# Side-chain replacements in a nanobody designed against a Shewanella Hpt domain-containing protein

The binder covers a helical surface of an Hpt domain-containing protein from Shewanella. This surface combines a cluster of glutamates with an arginine, several small polar residues and exposed aliphatic side chains. The binder is a nanobody (VHH) of 126 residues, and the target sequence may represent one domain of the full protein. All structures and outcomes here come from a structure prediction model, not from measurement, and real binding may differ.

Target sequence: MIDETILNELTSMLGEESIQRMLIVYTTEVEERLQVLTQVLQAAESANAVDFAEVEIQAHTLKSSSASFGAIEFSSQAEILEHAAKAHDFSTVIEQLRVVNDVGTKTLSFYSQRLAPQG

Starting binder sequence: QVQLVESGGGLVQAGGSLRLSCAVSGRTSGILVMGWFRQAPGKEREFVATILVRLNVTLYADSVKGRFTISRDTAKNMVFLQMNSLKIEDTALYYCAVPERLGGRFVDDVDAYDYWGQGTQVTVSS

Computed backbone of the complex, before any changes:
Amino acid sequence: MIDETILNELTSMLGEESIQRMLIVYTTEVEERLQVLTQVLQAAESANAVDFAEVEIQAHTLKSSSASFGAIEFSSQAEILEHAAKAHDFSTVIEQLRVVNDVGTKTLSFYSQRLAPQG
Amino acid sequence: QVQLVESGGGLVQAGGSLRLSCAVSGRTSGILVMGWFRQAPGKEREFVATILVRLNVTLYADSVKGRFTISRDTAKNMVFLQMNSLKIEDTALYYCAVPERLGGRFVDDVDAYDYWGQGTQVTVSS
Repeated sequence: MIDETILNELTSMLGEESIQRMLIVYTTEVEERLQVLTQVLQAAESANAVDFAEVEIQAHTLKSSSASFGAIEFSSQAEILEHAAKAHDFSTVIEQLRVVNDVGTKTLSFYSQRLAPQG
Repeated sequence: QVQLVESGGGLVQAGGSLRLSCAVSGRTSGILVMGWFRQAPGKEREFVATILVRLNVTLYADSVKGRFTISRDTAKNMVFLQMNSLKIEDTALYYCAVPERLGGRFVDDVDAYDYWGQGTQVTVSS
């Protein structure tokens, strides 16, 4: 779920060209962080080990940057992941890594439709 | 280790067209963006075009908008630059490039890109 009110207010304040550049930065950062989290999930499944500190850092940043652009569900799921990582809650982290990847992918798809064709 | 090989350059008359290709090999999983840059003699490399690989979002330098089109073949890990309505000022060595990690830098920032090809020469004559 995207809160388009937040996105519309940002666009009104900054202008369409500025918001498109910011969305490009946001989407590329999300992709990089999701790749890190996918590697963590793969390691957890193969070696039964989780880098909780890495998960916490990635989730924290995804939470705050996503809230800033109105990606409220992605931000909420990142917050759950962050808290589970702080608590060293292995089973919840594994479940939330899958949830965050799914919601993150849908979030990226939404913003890609917003981005101008000529970039 | 990512390897990039450009091809398709050559001599072309002003107003003409060329299609550049970039073959990407090695560790290609996780590549986020692919970009084209160019460097005229005695000048710094400058941004031409980029494509966000998974999202299929493109961005162009103002000087090439409407004339150049970046695209890719996902099955073959190739990126292309279709250059139409070429001008004398488009004469340059053209490079494809990919970053190891953008790290928050914008996709037009030459310093964000870590892997570069050898370049392919484009020469536009009057």

Numbering is sequential along each chain and follows no antibody scheme. In the starting design, CDR1 meets target E31, E32 and Q35, while CDR2 reaches from target T27, T28 and E31 across to L108, S112 and L115. CDR3 lies along the target stretch from R21 to E32. Each trial modifies the binder and is compared with the parent, the best design up to that point.

## Trial 1. R54T/R101G

Predicted affinity is much lower with R54T/R101G. In the parent, R54 in CDR2 only grazes target E31, and R101 in CDR3 only grazes target E32. The variant cannot be placed reliably on the target. Removing two positive charges beside an acidic patch may cost electrostatic attraction even where direct contact is slight, although the effects of the two replacements cannot be separated. Neither is kept.

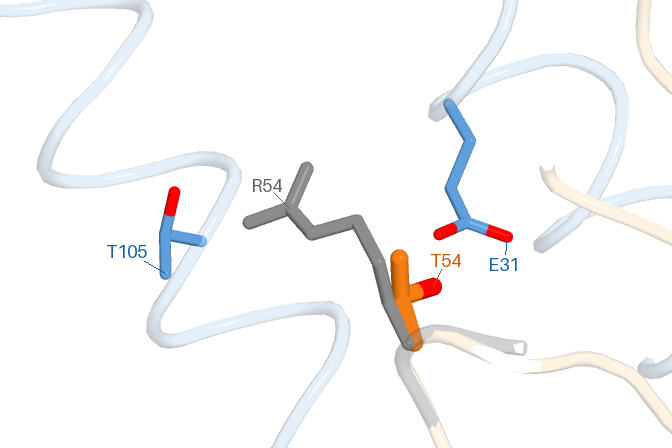
R54T is shown near target E31 and T105 with the variant superimposed on the parent's pose, the old side chain in gray, the new one in orange and target residues in blue. Only one of the repeated predictions is pictured each time, with dashes for its possible hydrogen bonds; the text goes by what most predictions agree on, which may be fewer bonds.

## Trial 2. T58S/D108E

T58S/D108E leaves predicted binding essentially unchanged. In CDR3, E108 preserves the salt bridge that D108 makes with target R21, suggesting that this pairing tolerates an extra methylene. Position 58 in CDR2 remains peripheral, trading marginal contact with target P117 and Q118 for marginal contact with G119. Elsewhere, binder L55 loses its packing against target T27, and binder F106 loses target I24. The parent is retained.

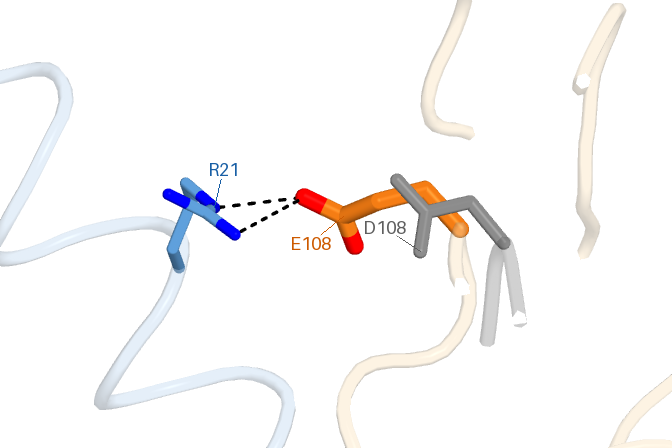
D108E is shown with target R21.

## Trial 3. L102W/D108S

The modelled interaction gets far weaker with L102W/D108S. In the parent's CDR3, L102 rests against target T28 and hydrogen-bonds through its backbone to target E32, while D108 pairs with target R21. No dependable binding geometry emerges for the variant. Tryptophan may be too bulky for this site, and serine cannot form a salt bridge, so either change could be responsible. Both are discarded.

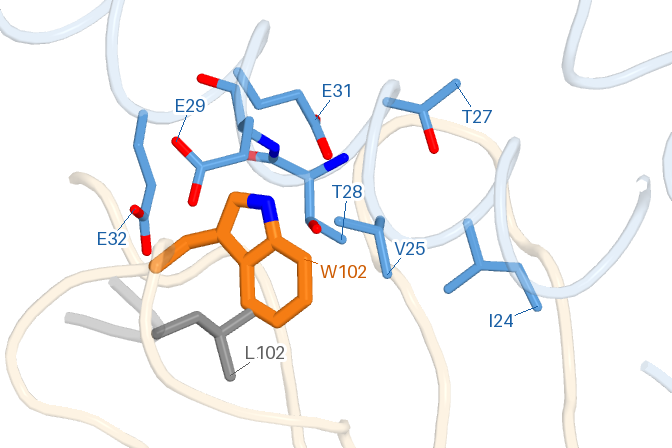
L102W is overlaid on the parent's pose among target residues including T28, E29, E31 and E32.

## Trial 4. L32F

L32F underperforms the parent in silico. The CDR1 leucine lies against target E31, E32 and Q35, whose side chains offer nonpolar methylene groups beneath their polar ends. The variant's placement is uncertain, so its contacts cannot be assigned. A larger, flat aromatic ring plausibly fits these groups less well than an aliphatic side chain does. The replacement is not carried forward.

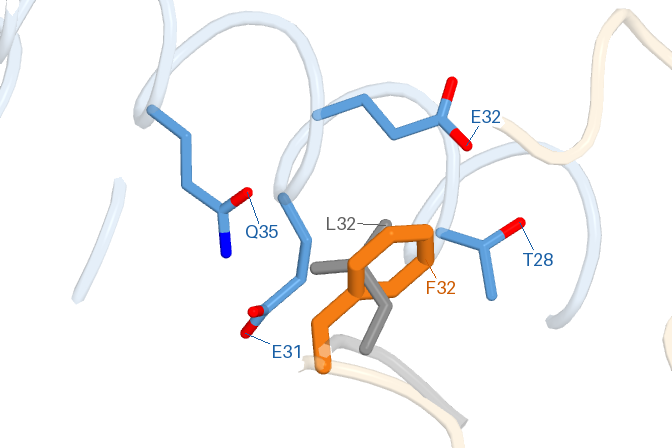
L32F is shown with target T28, E31, E32 and Q35.

## Trial 5. L52Q

With L52Q, predicted affinity stays about the same. This CDR2 position gives up packing against target T28 and gains a hydrogen bond to target E31. Packing also appears between binder L32 and target T28, binder R54 and target E31, and binder V57 and target I24. In exchange, binder G30 loses its backbone hydrogen bond to target Q35, and binder V57 and F106 lose target S112 and I24, respectively. The gains and losses appear to balance, and the parent stands.

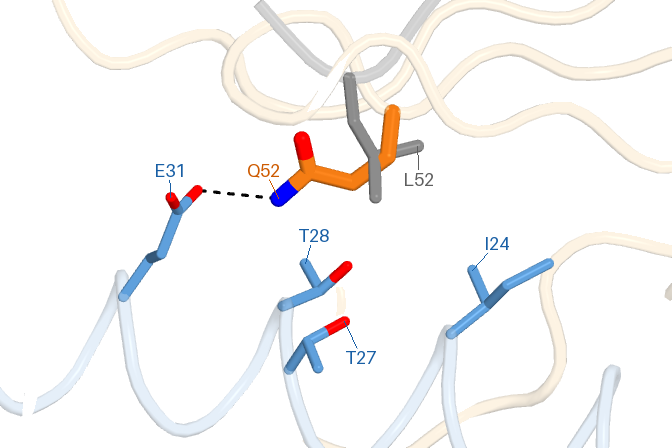
L52Q is shown with target I24, T27, T28 and E31.

## Trial 6. G104D

G104D is predicted to destabilize the complex severely. The backbone of G104 in CDR3 hydrogen-bonds to target E29 in the parent, whereas the variant has no well-defined position on the target. Aspartate would bring a negative charge close to that glutamate. Any side chain might also crowd this close backbone approach or disfavor a loop conformation available to glycine. Glycine is retained.

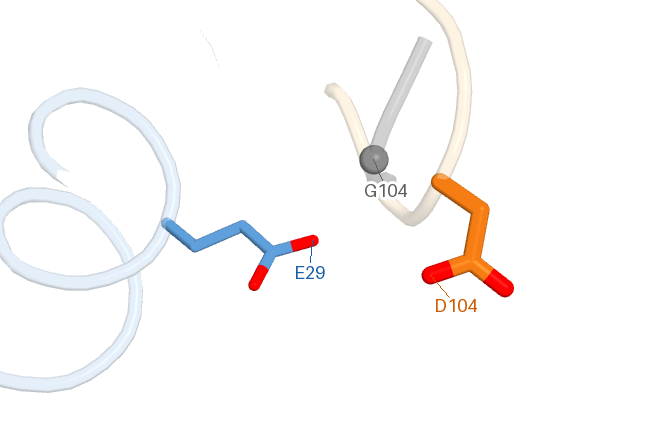
G104D is shown beside target E29.

## Trial 7. L102K/F106R

Predicted binding is sharply reduced by L102K/F106R. Both parent residues supply nonpolar contact from CDR3, L102 to target T28 and F106 to target R21, I24 and V25. The model does not settle on a bound arrangement for the variant. Charged groups are costly to bury, and an arginine at binder position 106 could also repel target R21, but neither replacement is tested alone. The pair is rejected.

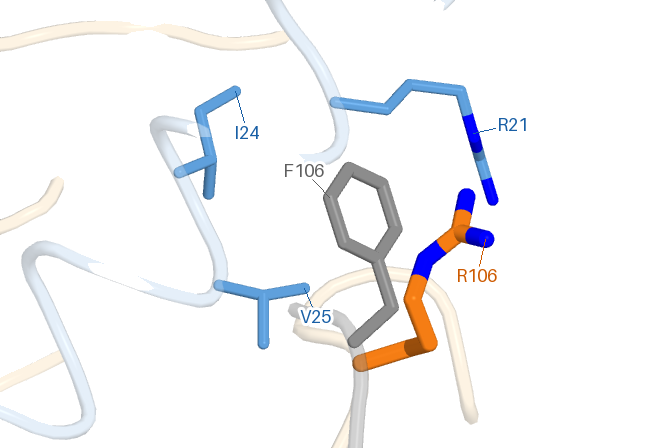
F106R is superimposed on the parent's pose beside target R21, I24 and V25.

## Trial 8. L55P

L55P makes the modelled interaction much weaker. L55 in CDR2 spans two helical segments of the target, touching T27 and E31 on one and L108 and S112 on the other. The variant yields no trustworthy pose. Proline has less reach than leucine, lacks a backbone NH and restricts the loop, so it may both remove packing and distort CDR2. Leucine stays.

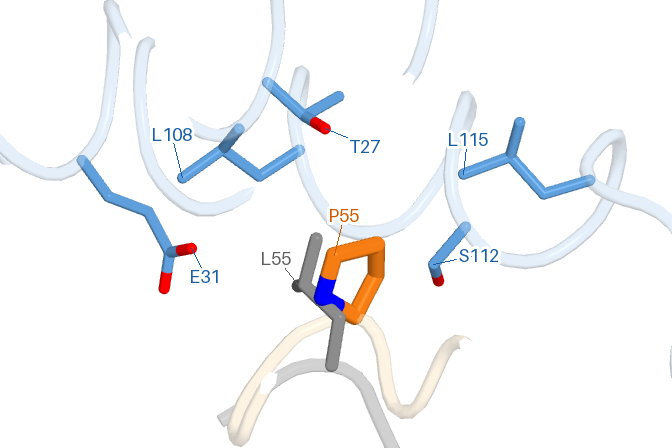
L55P is overlaid on the parent's pose with target T27, E31, L108, S112 and L115.

## Trial 9. L59Y

Predicted affinity is much higher with L59Y. The leucine in CDR2 merely brushes target Q118, whereas the tyrosine hydrogen-bonds to target R21 and packs against target I24. Its ring and hydroxyl seem well matched to a spot where a hydrophobic residue adjoins a hydrogen-bond donor. Binder L55 loses contact with target T27, apparently a small cost by comparison. The L59Y variant becomes the parent.

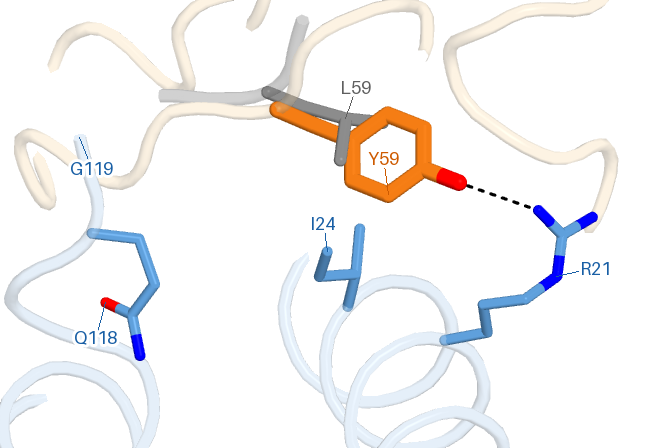
L59Y is shown with target R21, I24, Q118 and G119.

## Trial 10. V57L

V57L underperforms the new parent in silico by a wide margin. V57 in CDR2 sits against target S112 and L115, and the leucine variant cannot be positioned with confidence. Because both side chains are hydrophobic, shape is the likelier cause. Leucine is longer and branches farther from the backbone, and it may overfill the space that valine occupies. The replacement is dropped.

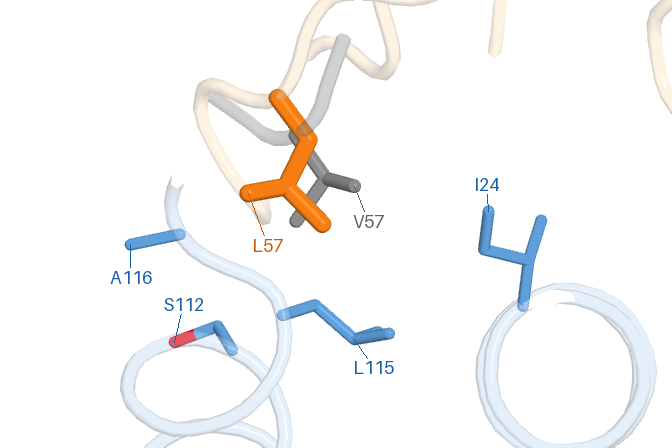
V57L is shown with target I24, S112, L115 and A116.

## Trial 11. R101A/G104Y

R101A/G104Y greatly reduces predicted binding. In the current parent's CDR3, R101 packs against target E32, and the G104 backbone bonds to target E29. The variant's binding mode is unresolved. Alanine removes a positive charge near the glutamates, while tyrosine adds bulk where the backbone approaches the target. The result agrees with trials 1 and 6 without showing which change matters more, and neither is kept.

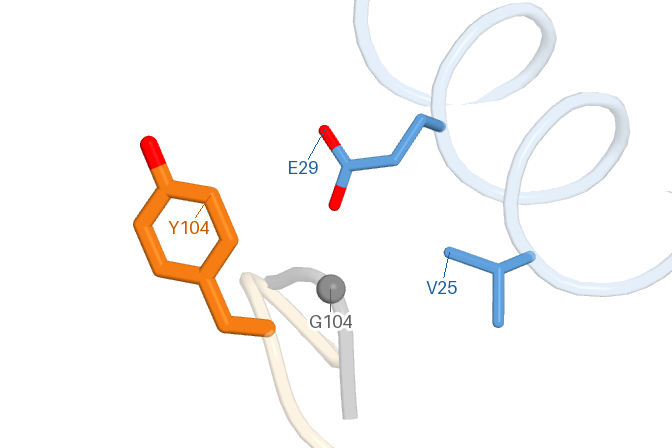
G104Y is superimposed on the parent's pose near target V25 and E29.

## Trial 12. F106N

The modelled interaction gets much weaker with F106N. The CDR3 phenylalanine covers target R21, I24 and V25, but asparagine makes only glancing contact with V25. New packing between binder Y59 and target R21 does not compensate. This single replacement suggests that binder position 106 needs enough length and nonpolar surface to cover the hydrophobic patch. The parent is retained.

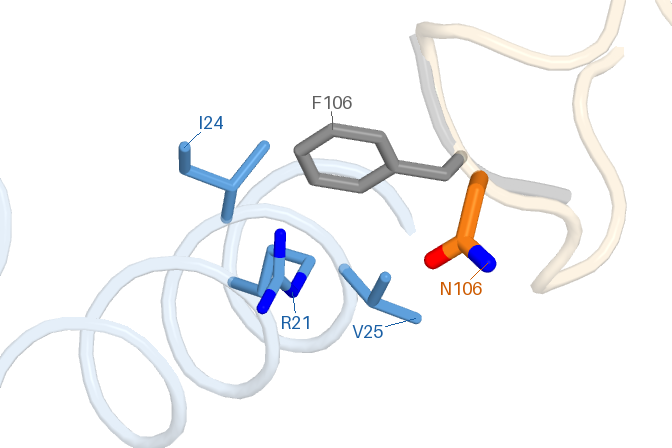
F106N is shown with target R21, I24 and V25.

## Trial 13. Y59K/L102I

Y59K/L102I is predicted to destabilize the complex substantially. The parent uses Y59 to engage target R21 and I24, and L102 to engage target T28 and E32. No reliable contacts can be assigned to the variant. Lysine removes the aromatic ring and could place a positive charge near the target arginine, while β-branched isoleucine might disturb the CDR3 backbone hydrogen bond. Their separate contributions are unknown, and both are discarded.

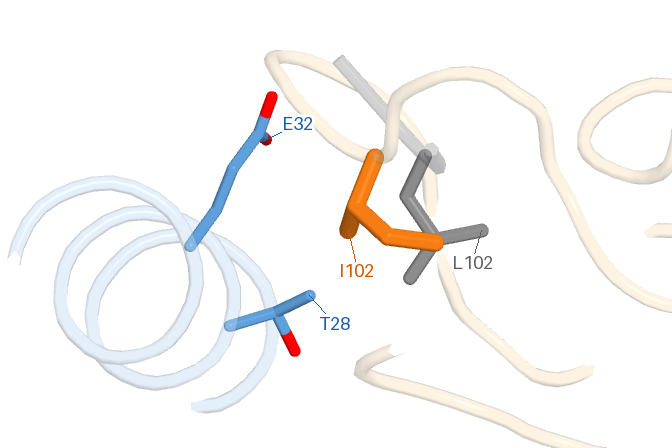
L102I is shown with target T28 and E32.

## Trial 14. V33Y

For V33Y, predicted affinity is far lower. V33 in CDR1 makes only faint contact with target T28, and the variant lacks a convincing bound pose. Loss of so small a contact does not explain the result. The much larger tyrosine might collide with the target or displace neighboring binder loops. Valine is retained.

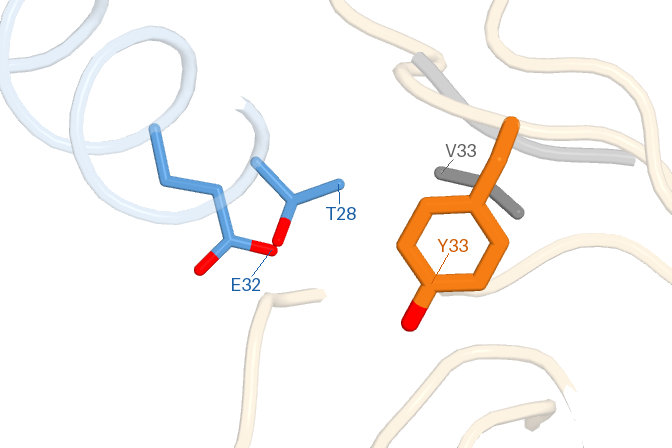
V33Y is overlaid on the parent's pose near target T28 and E32.

## Trial 15. L32I

L32I improves predicted binding. Isoleucine at this CDR1 position lies against target E31, E32 and Q35, just as leucine does, so the contact partners do not account for the gain. Taken with L32F, the result suggests a preference for a compact aliphatic group, with β-branching perhaps giving a closer fit or a steadier loop. L32I joins L59Y in the parent.

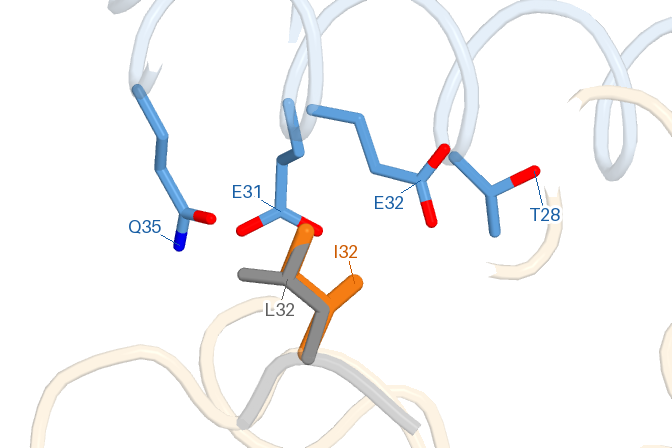
L32I is shown with target T28, E31, E32 and Q35.

## Trial 16. L52Q/F106M

L52Q/F106M outperforms the parent in silico. Q52 in CDR2 keeps the leucine's packing against target T28 and adds a hydrogen bond to target T27. M106 in CDR3 preserves contact with target R21, I24 and V25, consistent with a long, flexible nonpolar chain standing in for the ring. Binder Y59 also gains packing against target R21. L52Q alone is neutral in trial 5, but with a different parent and a different hydrogen-bond partner, so the gain cannot be assigned to either replacement. Both are carried forward.

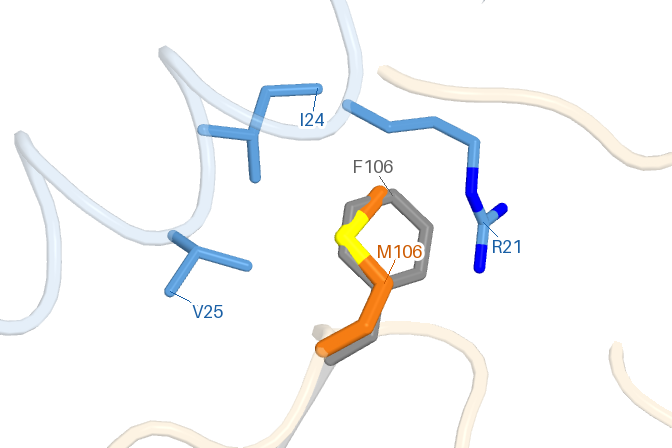
F106M is shown with target R21, I24 and V25.

## Trial 17. R105K

Predicted binding is effectively unchanged by R105K. Neither arginine nor lysine at this CDR3 position makes a persistent contact with the target. The exchange also conserves the positive charge, which probably helps explain its neutrality. The parent is retained.

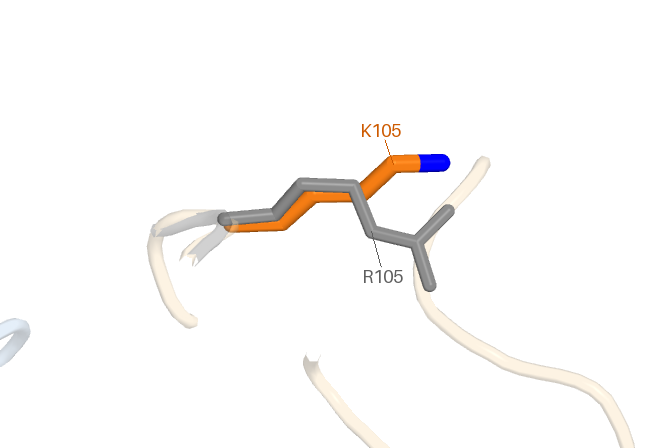
R105K is shown with no target residue near enough to be drawn.

## Final design and interface preferences

The best design overall carries L32I/L52Q/L59Y/F106M. It far outperforms the starting design in silico, and its interface is predicted with confidence.

Final binder sequence: QVQLVESGGGLVQAGGSLRLSCAVSGRTSGIIVMGWFRQAPGKEREFVATIQVRLNVTYYADSVKGRFTISRDTAKNMVFLQMNSLKIEDTALYYCAVPERLGGRMVDDVDAYDYWGQGTQVTVSS

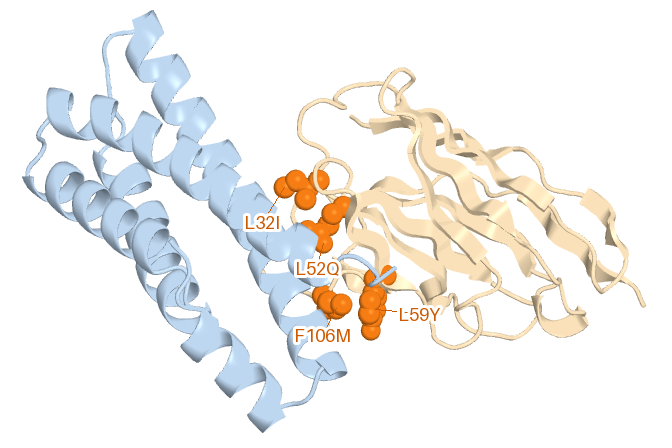
The whole final complex is shown with the target in pale blue, the binder in pale orange and the side chains that differ from the start as orange spheres.

The predictions favor a binder that covers the target's R21, I24 and V25 patch with nonpolar surface while offering polar partners to the arginine. Tyrosine at binder position 59 gives the clearest single gain, and in the final complex it packs against target Q20, R21 and I24 and hydrogen-bonds to R21. Binder position 106 suits a sizeable hydrophobic residue such as methionine or phenylalanine, supported by binder V107 against target I24. Either aspartate or glutamate at binder position 108 supplies the salt bridge to target R21.

Across the rest of the surface, the predictions favor closely fitted aliphatic side chains. Binder I32 lies against target E31, E32 and Q35, binder L55 against target E31, L108 and S112, and binder V57 against target S112 and L115. Binder L102 covers target T28, alongside a glutamine at binder position 52 that can both pack and hydrogen-bond. Backbone hydrogen bonds tie binder G30 to target Q35, and binder L102 and G103 to target E32. Glycine is the best of the residues tried at binder position 104, although its bond to target E29 is not among the final contacts. Framework residue D62 of the binder lies near the like-charged target E17, a possible liability that remains untested.

The predictions disfavor aromatic bulk at binder positions 32 and 33, proline at 55, the longer leucine at 57, an acid at 104 and a short polar residue at 106. Less certainly, because the evidence comes from paired replacements, they also argue against removing the binder's arginines beside the target glutamates or placing positive charges at binder positions 59, 102 and 106.